# Tuning an antibody against Clostridium RadC

The target, DNA repair protein RadC from an unclassified Clostridium: MADLKLEKREIVKVIILNSQNVVIKTQTISYGATNSAIIDPKDIFSEAIKIGAPKIILVHNHPSGVSTPSKQDIDFTKKIEQASKIIGIQLLDHIVIGYNEFTSIKSYLLKKEGKEII

The starting antibody Fv: VH: EVQLVESGGGLVQPGGSLRLSCVASGLTAKYYLDSWVRQAPGKGLEWVSAIFNPFNVIYYSDSVKGRFTISRDSSMNTLYLQMDSLRVEDTAVYFCARRDFGDRGFPPPQSKGSEYWGQGTLVTVSS VL: QSVVTQPPSVSAAPGQKVTISCSGGSFDDDGIFVSWYQQLPGTAPKLLIYDDSPRPSGIPDRFSGSKSGTSATLDITGLQTGDEADYYCGTYDIIIFIPVFGGGTKLTVL

This is the structural model for those sequences.
Amino acid sequence: MADLKLEKREIVKVIILNSQNVVIKTQTISYGATNSAIIDPKDIFSEAIKIGAPKIILVHNHPSGVSTPSKQDIDFTKKIEQASKIIGIQLLDHIVIGYNEFTSIKSYLLKKEGKEII
Amino acid sequence: EVQLVESGGGLVQPGGSLRLSCVASGLTAKYYLDSWVRQAPGKGLEWVSAIFNPFNVIYYSDSVKGRFTISRDSSMNTLYLQMDSLRVEDTAVYFCARRDFGDRGFPPPQSKGSEYWGQGTLVTVSS
Amino acid sequence: QSVVTQPPSVSAAPGQKVTISCSGGSFDDDGIFVSWYQQLPGTAPKLLIYDDSPRPSGIPDRFSGSKSGTSATLDITGLQTGDEADYYCGTYDIIIFIPVFGGGTKLTVL
């Protein structure tokens, strides 16, 4: 039987941190569809709210192995940053994971747009 | 090219404290993970704690959570492990290790490999 | 205990090939990579293989790594008496950067 590989899919995780940046919990955000545009902000923050954590980091992979953020990744990050200000849970960064590389969206936007957005 | 040197090990009674240091020298990537890994006598490697730089995201294994504290100085050249409430099962050689990561604007050095280890410092917890 | 499993020992004669296995249920997940380490007696671990198969500079090509499904292997060809050591596989999740080690495999060169 030939090896039947499962299609790689984009996985989104939330790293939940205390005030000293110690990781308390990591939570995988599961999606039935592969479209990250459907991610509800409440699913991003719900566990951090439940445990009273002050900070999160958003992480996801690109199955392609290329860590360059897409326009959708950037738009999603800006949406979550705005929600984080209202909820009072700091979004420290959004990290895109590729093969043996990653991209900090915070750093990427600072270089590309010349200003700090998050 | 990165060199790591641990120090601060010694003999301590149960319930005591020690502070380990790891001094790094050489060229460093912008993104890297510093770790403490321990090896009890005759046993395998056990990951203890890590800090992801420069974001200062900190991880602890469940076996040390609440008792050990990882930190680094403002220069980012020295990694620390404060070990409190020490137990006999904490007896081990403690290594520091650094793994480089890249992003497209700040790739790691390609010719050096991606991970460096110190030679270890012995901690003995015994009454 | 780690969910990463290695045989406790392997042996082979000088000049032969040996294969050291490493298995973990998460190895076929996206973002999980396998590294291999050599630990000579009385020394620190040395990285042999990272990210499933690449070798750091200075590691000879008689050391090779691969990963398929939930299994990873380290192959050592042209065995030398100096290869007698403990060998560890280690994994990390590139999403959360936490390493996990296998229990180690003692290689005896007979």

The site spans a sheet and its neighbouring loops, mixing hydrophobic residues (V22, V23, I97, F102) with charged ones (R9, K13, E101). Antibody residues carry H: for the heavy chain or L: for the light, numbered sequentially along each. Unprefixed residues belong to the target.

Every structure and binding effect here is computed, not measured. Each variant is built on the best design so far, called the reference.

## 1. H:103 and L:94

The mutations are D to G at position H:103, which grazes F102, and I to T at position L:94, which packs against I97. The binder bearing them is predicted to underperform the reference. H:G103 still grazes F102, while L:T94 only brushes I97. Lost hydrophobic packing is a plausible cause.

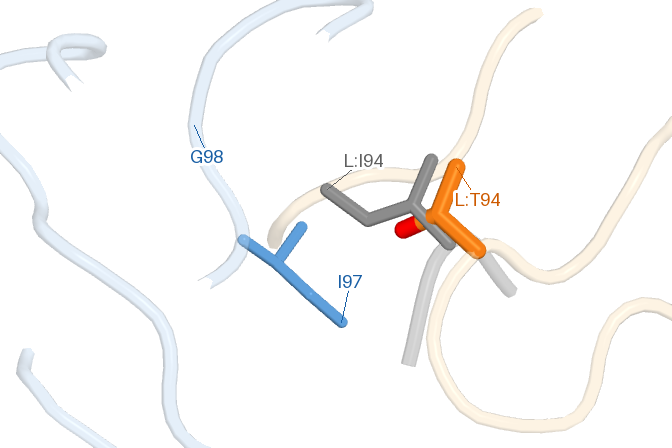
I to T at L:94 beside I97 and G98, with the old side chain gray, the new orange and target residues blue. Here and below, any dashes link polar atoms that lie close in one sampled model; the text goes by what most predictions agree on, which may be fewer bonds.

## 2. H:52 and H:105

Next come F to Y at position H:52, which rests on F102, and G to D at position H:105, which has no stable contact. Judged against the reference, they confer essentially no change in predicted binding. H:Y52 leaves F102, H:D105 brushes K111, and L:94 slips off I97. L:D30 trades its earlier contacts for a salt bridge with R9, perhaps offsetting the losses.

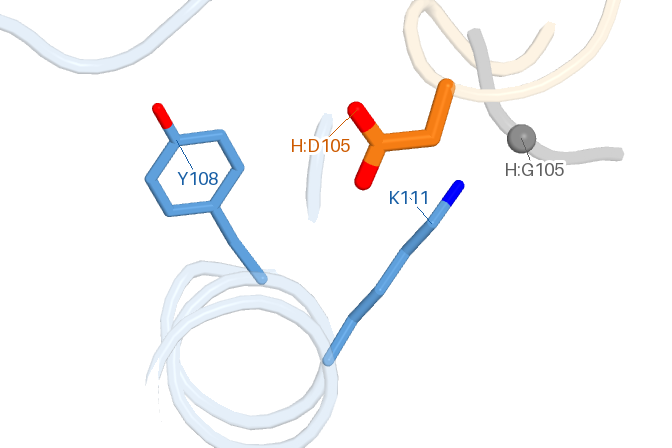
G to D at H:105, with Y108 and K111.

## 3. H:57 and L:97

V to S at position H:57 accompanies F to I at position L:97. The original residues touch L17 and F102, respectively. This variant behaves as a severely compromised binder in the prediction, and no reliable pose emerges. Shrinking two hydrophobic contacts may be too much, but we cannot apportion the blame.

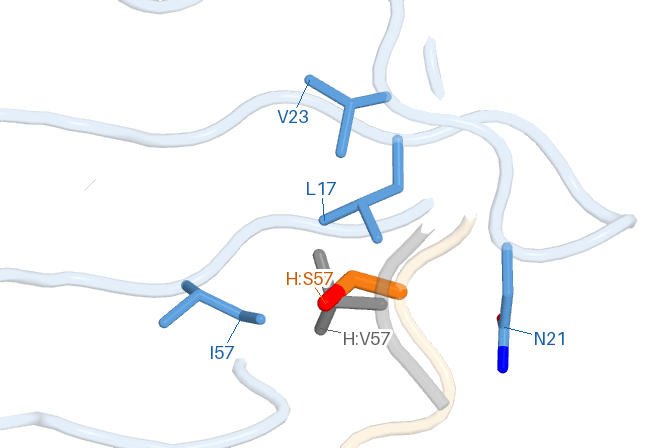
V to S at H:57, with L17, N21, V23 and I57.

## 4. H:106 and L:97

Here we have F to L at position H:106, which lies against K111, and F to D at position L:97, a partner of F102. The binder bearing both is predicted to fall far below the reference. H:L106 scarcely reaches K111, L:D97 holds no contact, and L:D30 lets go of K8 and R9. A carboxylate is probably a poor substitute for a ring beside F102.

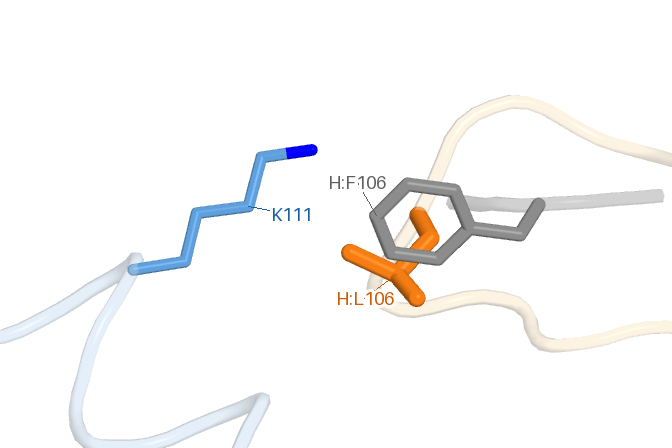
F to L at H:106, with K111.

## 5. H:102 and L:94

G to R at position H:102 changes a residue whose backbone hydrogen-bonds to F102, and I to M at position L:94 changes the partner of I97. Against the reference, predicted binding is about the same. H:R102 keeps its backbone bond, adds another to N100 and forms a salt bridge with E101. L:M94 only skims I97 and G98, so gains and losses may cancel.

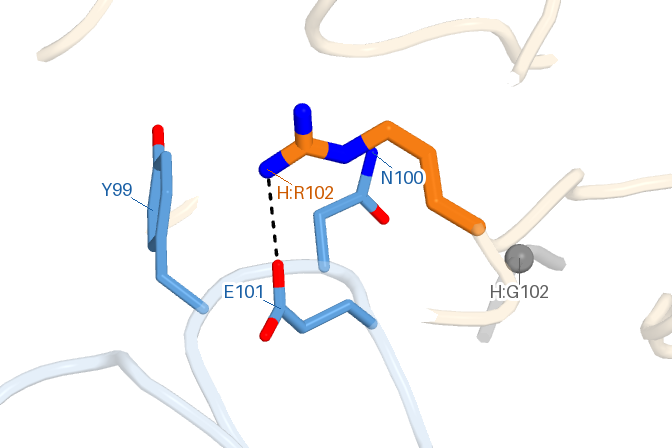
G to R at H:102, with Y99, N100 and E101.

## 6. H:31 and H:52

Two rings that pack against F102 change: Y to T at position H:31 and F to T at position H:52. The variant is modelled as a much weaker binder. Neither threonine keeps a contact, the pose shifts, and H:F101 also leaves F102. Short side chains seem unable to maintain this aromatic cluster.

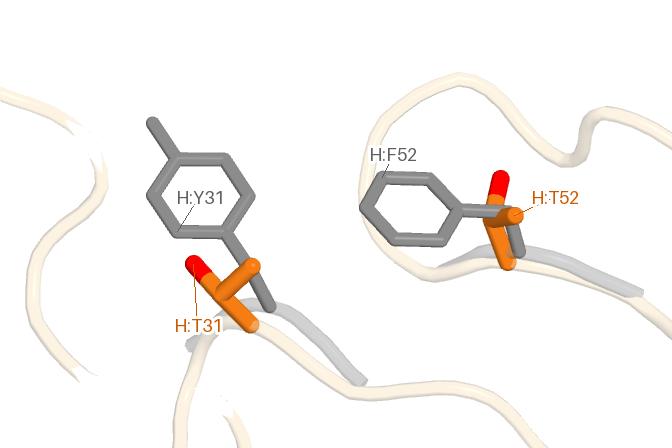
Y to T at H:31 and F to T at H:52, with the old binder overlaid on the new pose.

## 7. L:94

I to T at position L:94, the neighbour of I97, now appears alone. The binder bearing it is predicted to underperform the reference by a wide margin. Threonine barely reaches I97, and L:F97 loses F102, suggesting that the isoleucine also steadies its own loop. The contacts do not explain why variant 1, with the same mutation, suffers less.

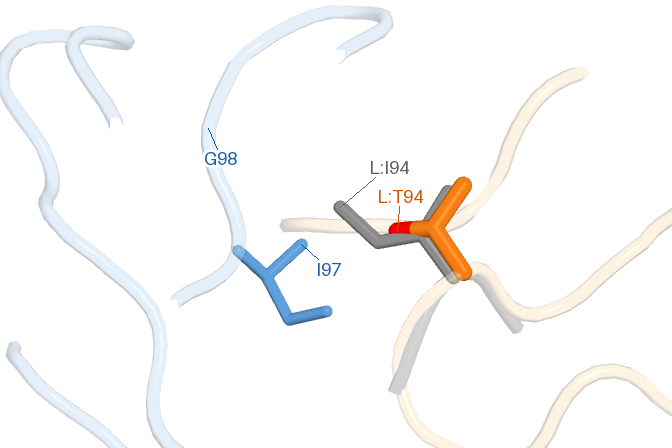
I to T at L:94, with I97 and G98.

## 8. H:31 and L:94

Y to F at position H:31 joins I to S at position L:94, where the old residues touch F102 and I97, respectively. Compared with the reference, the pair confers diminished predicted binding. Both contacts vanish, the pose moves, and L:F97 again leaves F102. This fits a dislike of small polar residues at L:94, though the missing tyrosine hydroxyl may also matter.

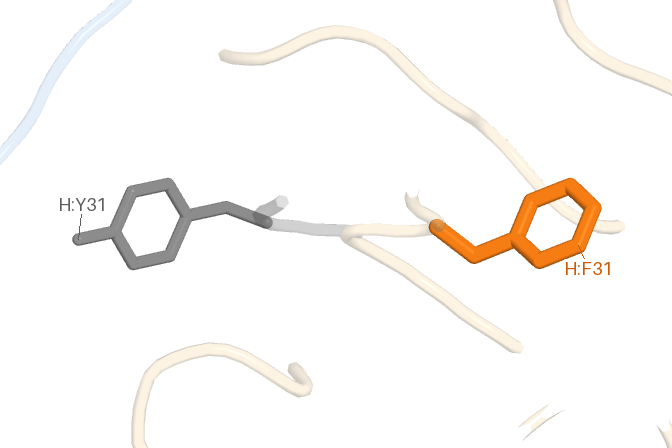
Y to F at H:31, with the old binder overlaid on the new pose.

## 9. H:31 and L:30

The mutations are Y to L at position H:31, beside F102, and D to L at position L:30, which touches K8 and hydrogen-bonds to the R9 backbone. The variant behaves as a compromised binder in the model. In a shifted pose, H:L31 retains F102 and L:L30 settles on I11. Leucine cannot hydrogen-bond through its side chain, which may be costly near this basic loop.

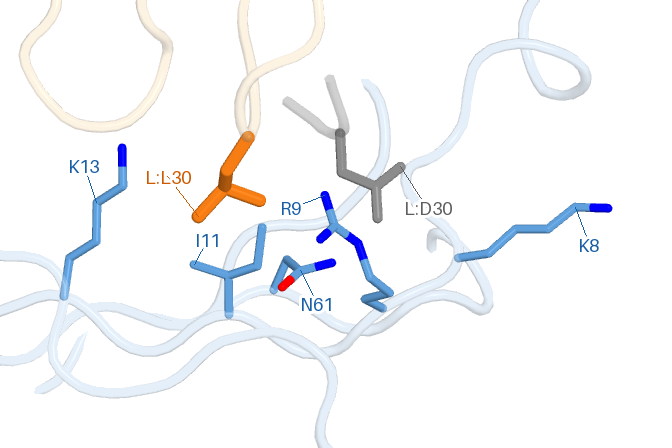
D to L at L:30, with K8, R9, I11, K13 and N61.

## 10. H:30 and H:56

K to I at position H:30 and N to S at position H:56 alter glancing contacts with S107 and N21, respectively. The resulting binder is expected to underperform the reference. H:I30 loses its contact, while H:S56 still grazes N21. Farther away, L:D30 loses its bond to R9 and L:F97 leaves F102, so the damage may be indirect.

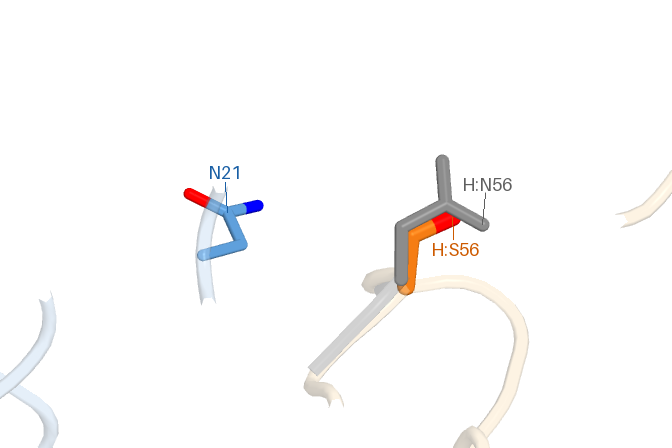
N to S at H:56, with N21.

## 11. H:101 and L:30

F to W at position H:101 enlarges a ring on F102, and D to E at position L:30 lengthens the acid beside K8 and R9. Judged against the reference, they confer improved predicted binding, and both are carried forward. H:W101 covers N100 as well as F102. L:E30 forms a salt bridge with R9 and touches the target's Y31, while L:I94 gains N61. Extra reach could help at either position.

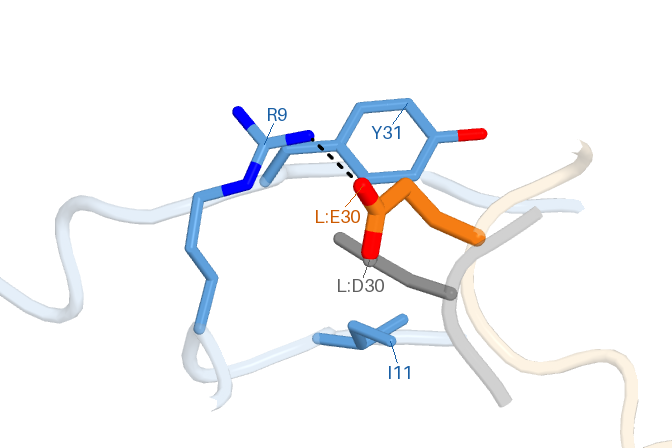
D to E at L:30, with R9, I11 and Y31, and the old binder overlaid on the new pose.

## 12. H:52 and L:30

F to Y at position H:52, next to F102, returns alongside E to F at position L:30, the salt-bridge partner of R9. This variant is predicted to be a badly compromised binder. H:Y52 again holds no contact, and L:F30 turns to I11, K13 and N61. Hydrogen bonds from H:Y31 to S104 and H:G102 to N100 also disappear. Since variant 2 tolerates H:Y52, the lost salt bridge is the likelier cause.

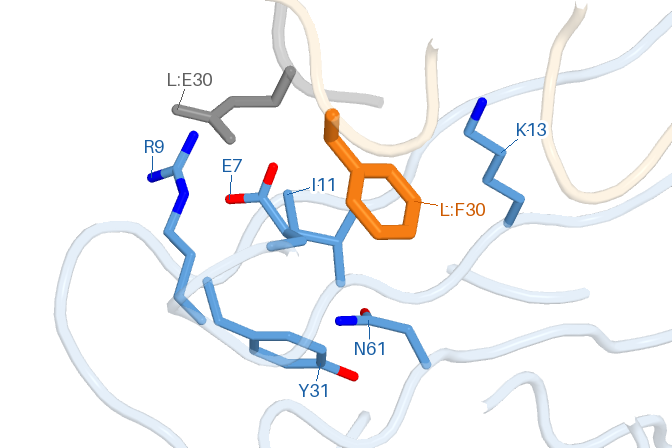
E to F at L:30, with R9, I11, K13, Y31 and N61.

## 13. H:58 and H:102

I to Y at position H:58 comes with G to N at position H:102. The isoleucine packs on V22 and pairs its backbone with N21 and V23; the glycine pairs with N100 and F102. The binder bearing these mutations is predicted to trail the reference. H:Y58 keeps its bonds, but H:N102 loses both and merely rests against E101. That loss probably matters more than the added bulk, since arginine in variant 5 preserves the pairing.

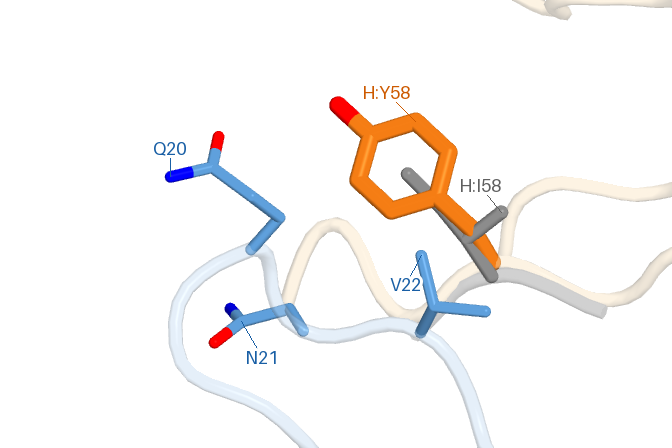
I to Y at H:58, with Q20, N21 and V22.

## 14. H:55 and L:93

F to Y at position H:55 changes a ring lying on D93 and I95, and D to E at position L:93 changes the salt-bridge partner of K13. Relative to the reference, they confer better predicted binding, and both are kept. H:Y55 retains its backbone bond to N21 and adds hydrogen bonds to D93 and the L92 backbone. L:E93 preserves the salt bridge. The new hydroxyl is the likely benefit, although neither mutation is tested alone.

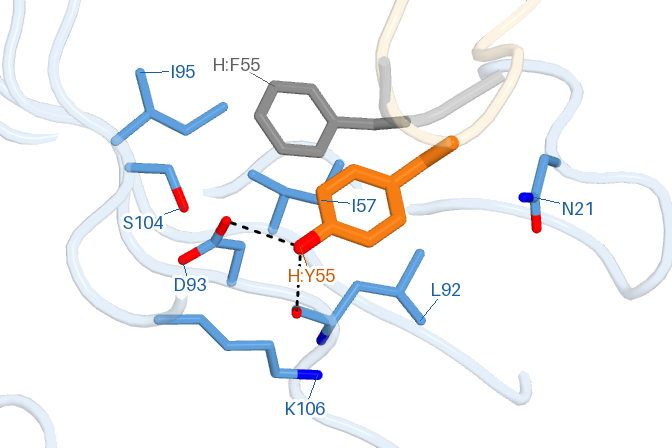
F to Y at H:55, with N21, L92, D93 and I95.

## 15. L:95

The sole mutation is I to L at position L:95, which packs against K13, V59 and I97. The variant behaves as an improved binder in the prediction and becomes the reference. Leucine keeps those contacts and adds I11, H60 and N61, while L:Y50 gains a hydrogen bond to Y99. Branching one carbon farther from the backbone apparently fits this patch better.

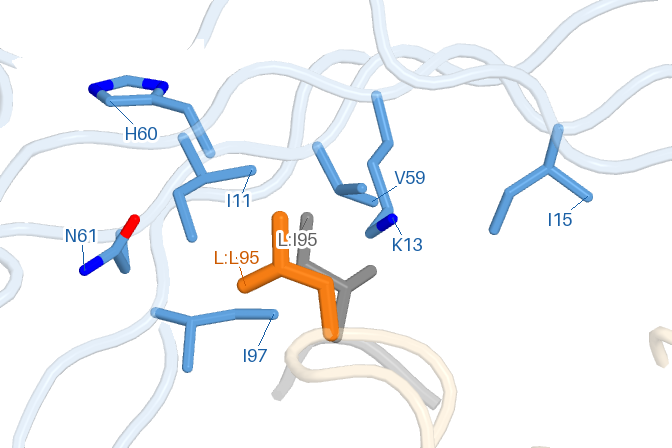
I to L at L:95, with I11, K13, V59, H60, N61 and I97.

## The final design

Variant 15 is the best overall, with a confidently modelled interface and far better predicted binding than the start. It carries the new residues H:Y55, H:W101, L:E30, L:E93 and L:L95.

Its sequence: VH: EVQLVESGGGLVQPGGSLRLSCVASGLTAKYYLDSWVRQAPGKGLEWVSAIFNPYNVIYYSDSVKGRFTISRDSSMNTLYLQMDSLRVEDTAVYFCARRDWGDRGFPPPQSKGSEYWGQGTLVTVSS VL: QSVVTQPPSVSAAPGQKVTISCSGGSFDDEGIFVSWYQQLPGTAPKLLIYDDSPRPSGIPDRFSGSKSGTSATLDITGLQTGDEADYYCGTYEILIFIPVFGGGTKLTVL

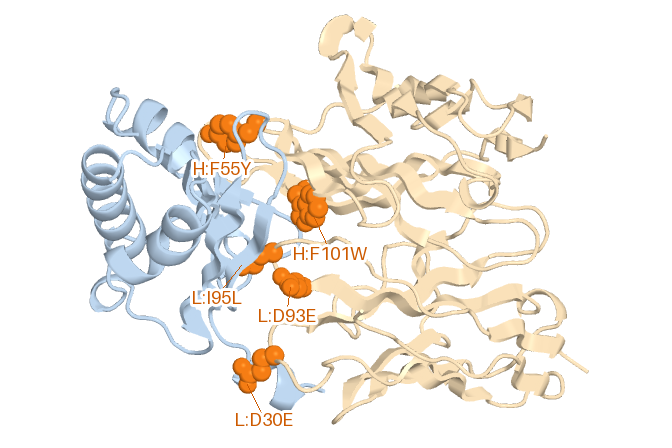
The final complex, with the target pale blue, the binder pale orange and mutated side chains as orange spheres.

## What this target wants

The predictions favor aromatic rings around F102, supplied by H:Y31, H:F52, H:W101 and L:F97. Beside them, they favor hydrophobic L:I94 and L:L95 on the surface formed by I11, V59, N61 and I97.

Polar anchors complete the modelled interface: glutamates at L:30 and L:93 for R9 and K13, H:R104 for E101, and a tyrosine at H:55 for D93. Backbone pairing at H:58 and H:102 appears worth preserving.

The predictions argue against small polar residues at L:94 and, less directly because those mutations come in pairs, against removing rings around F102 or putting a hydrophobic residue at L:30.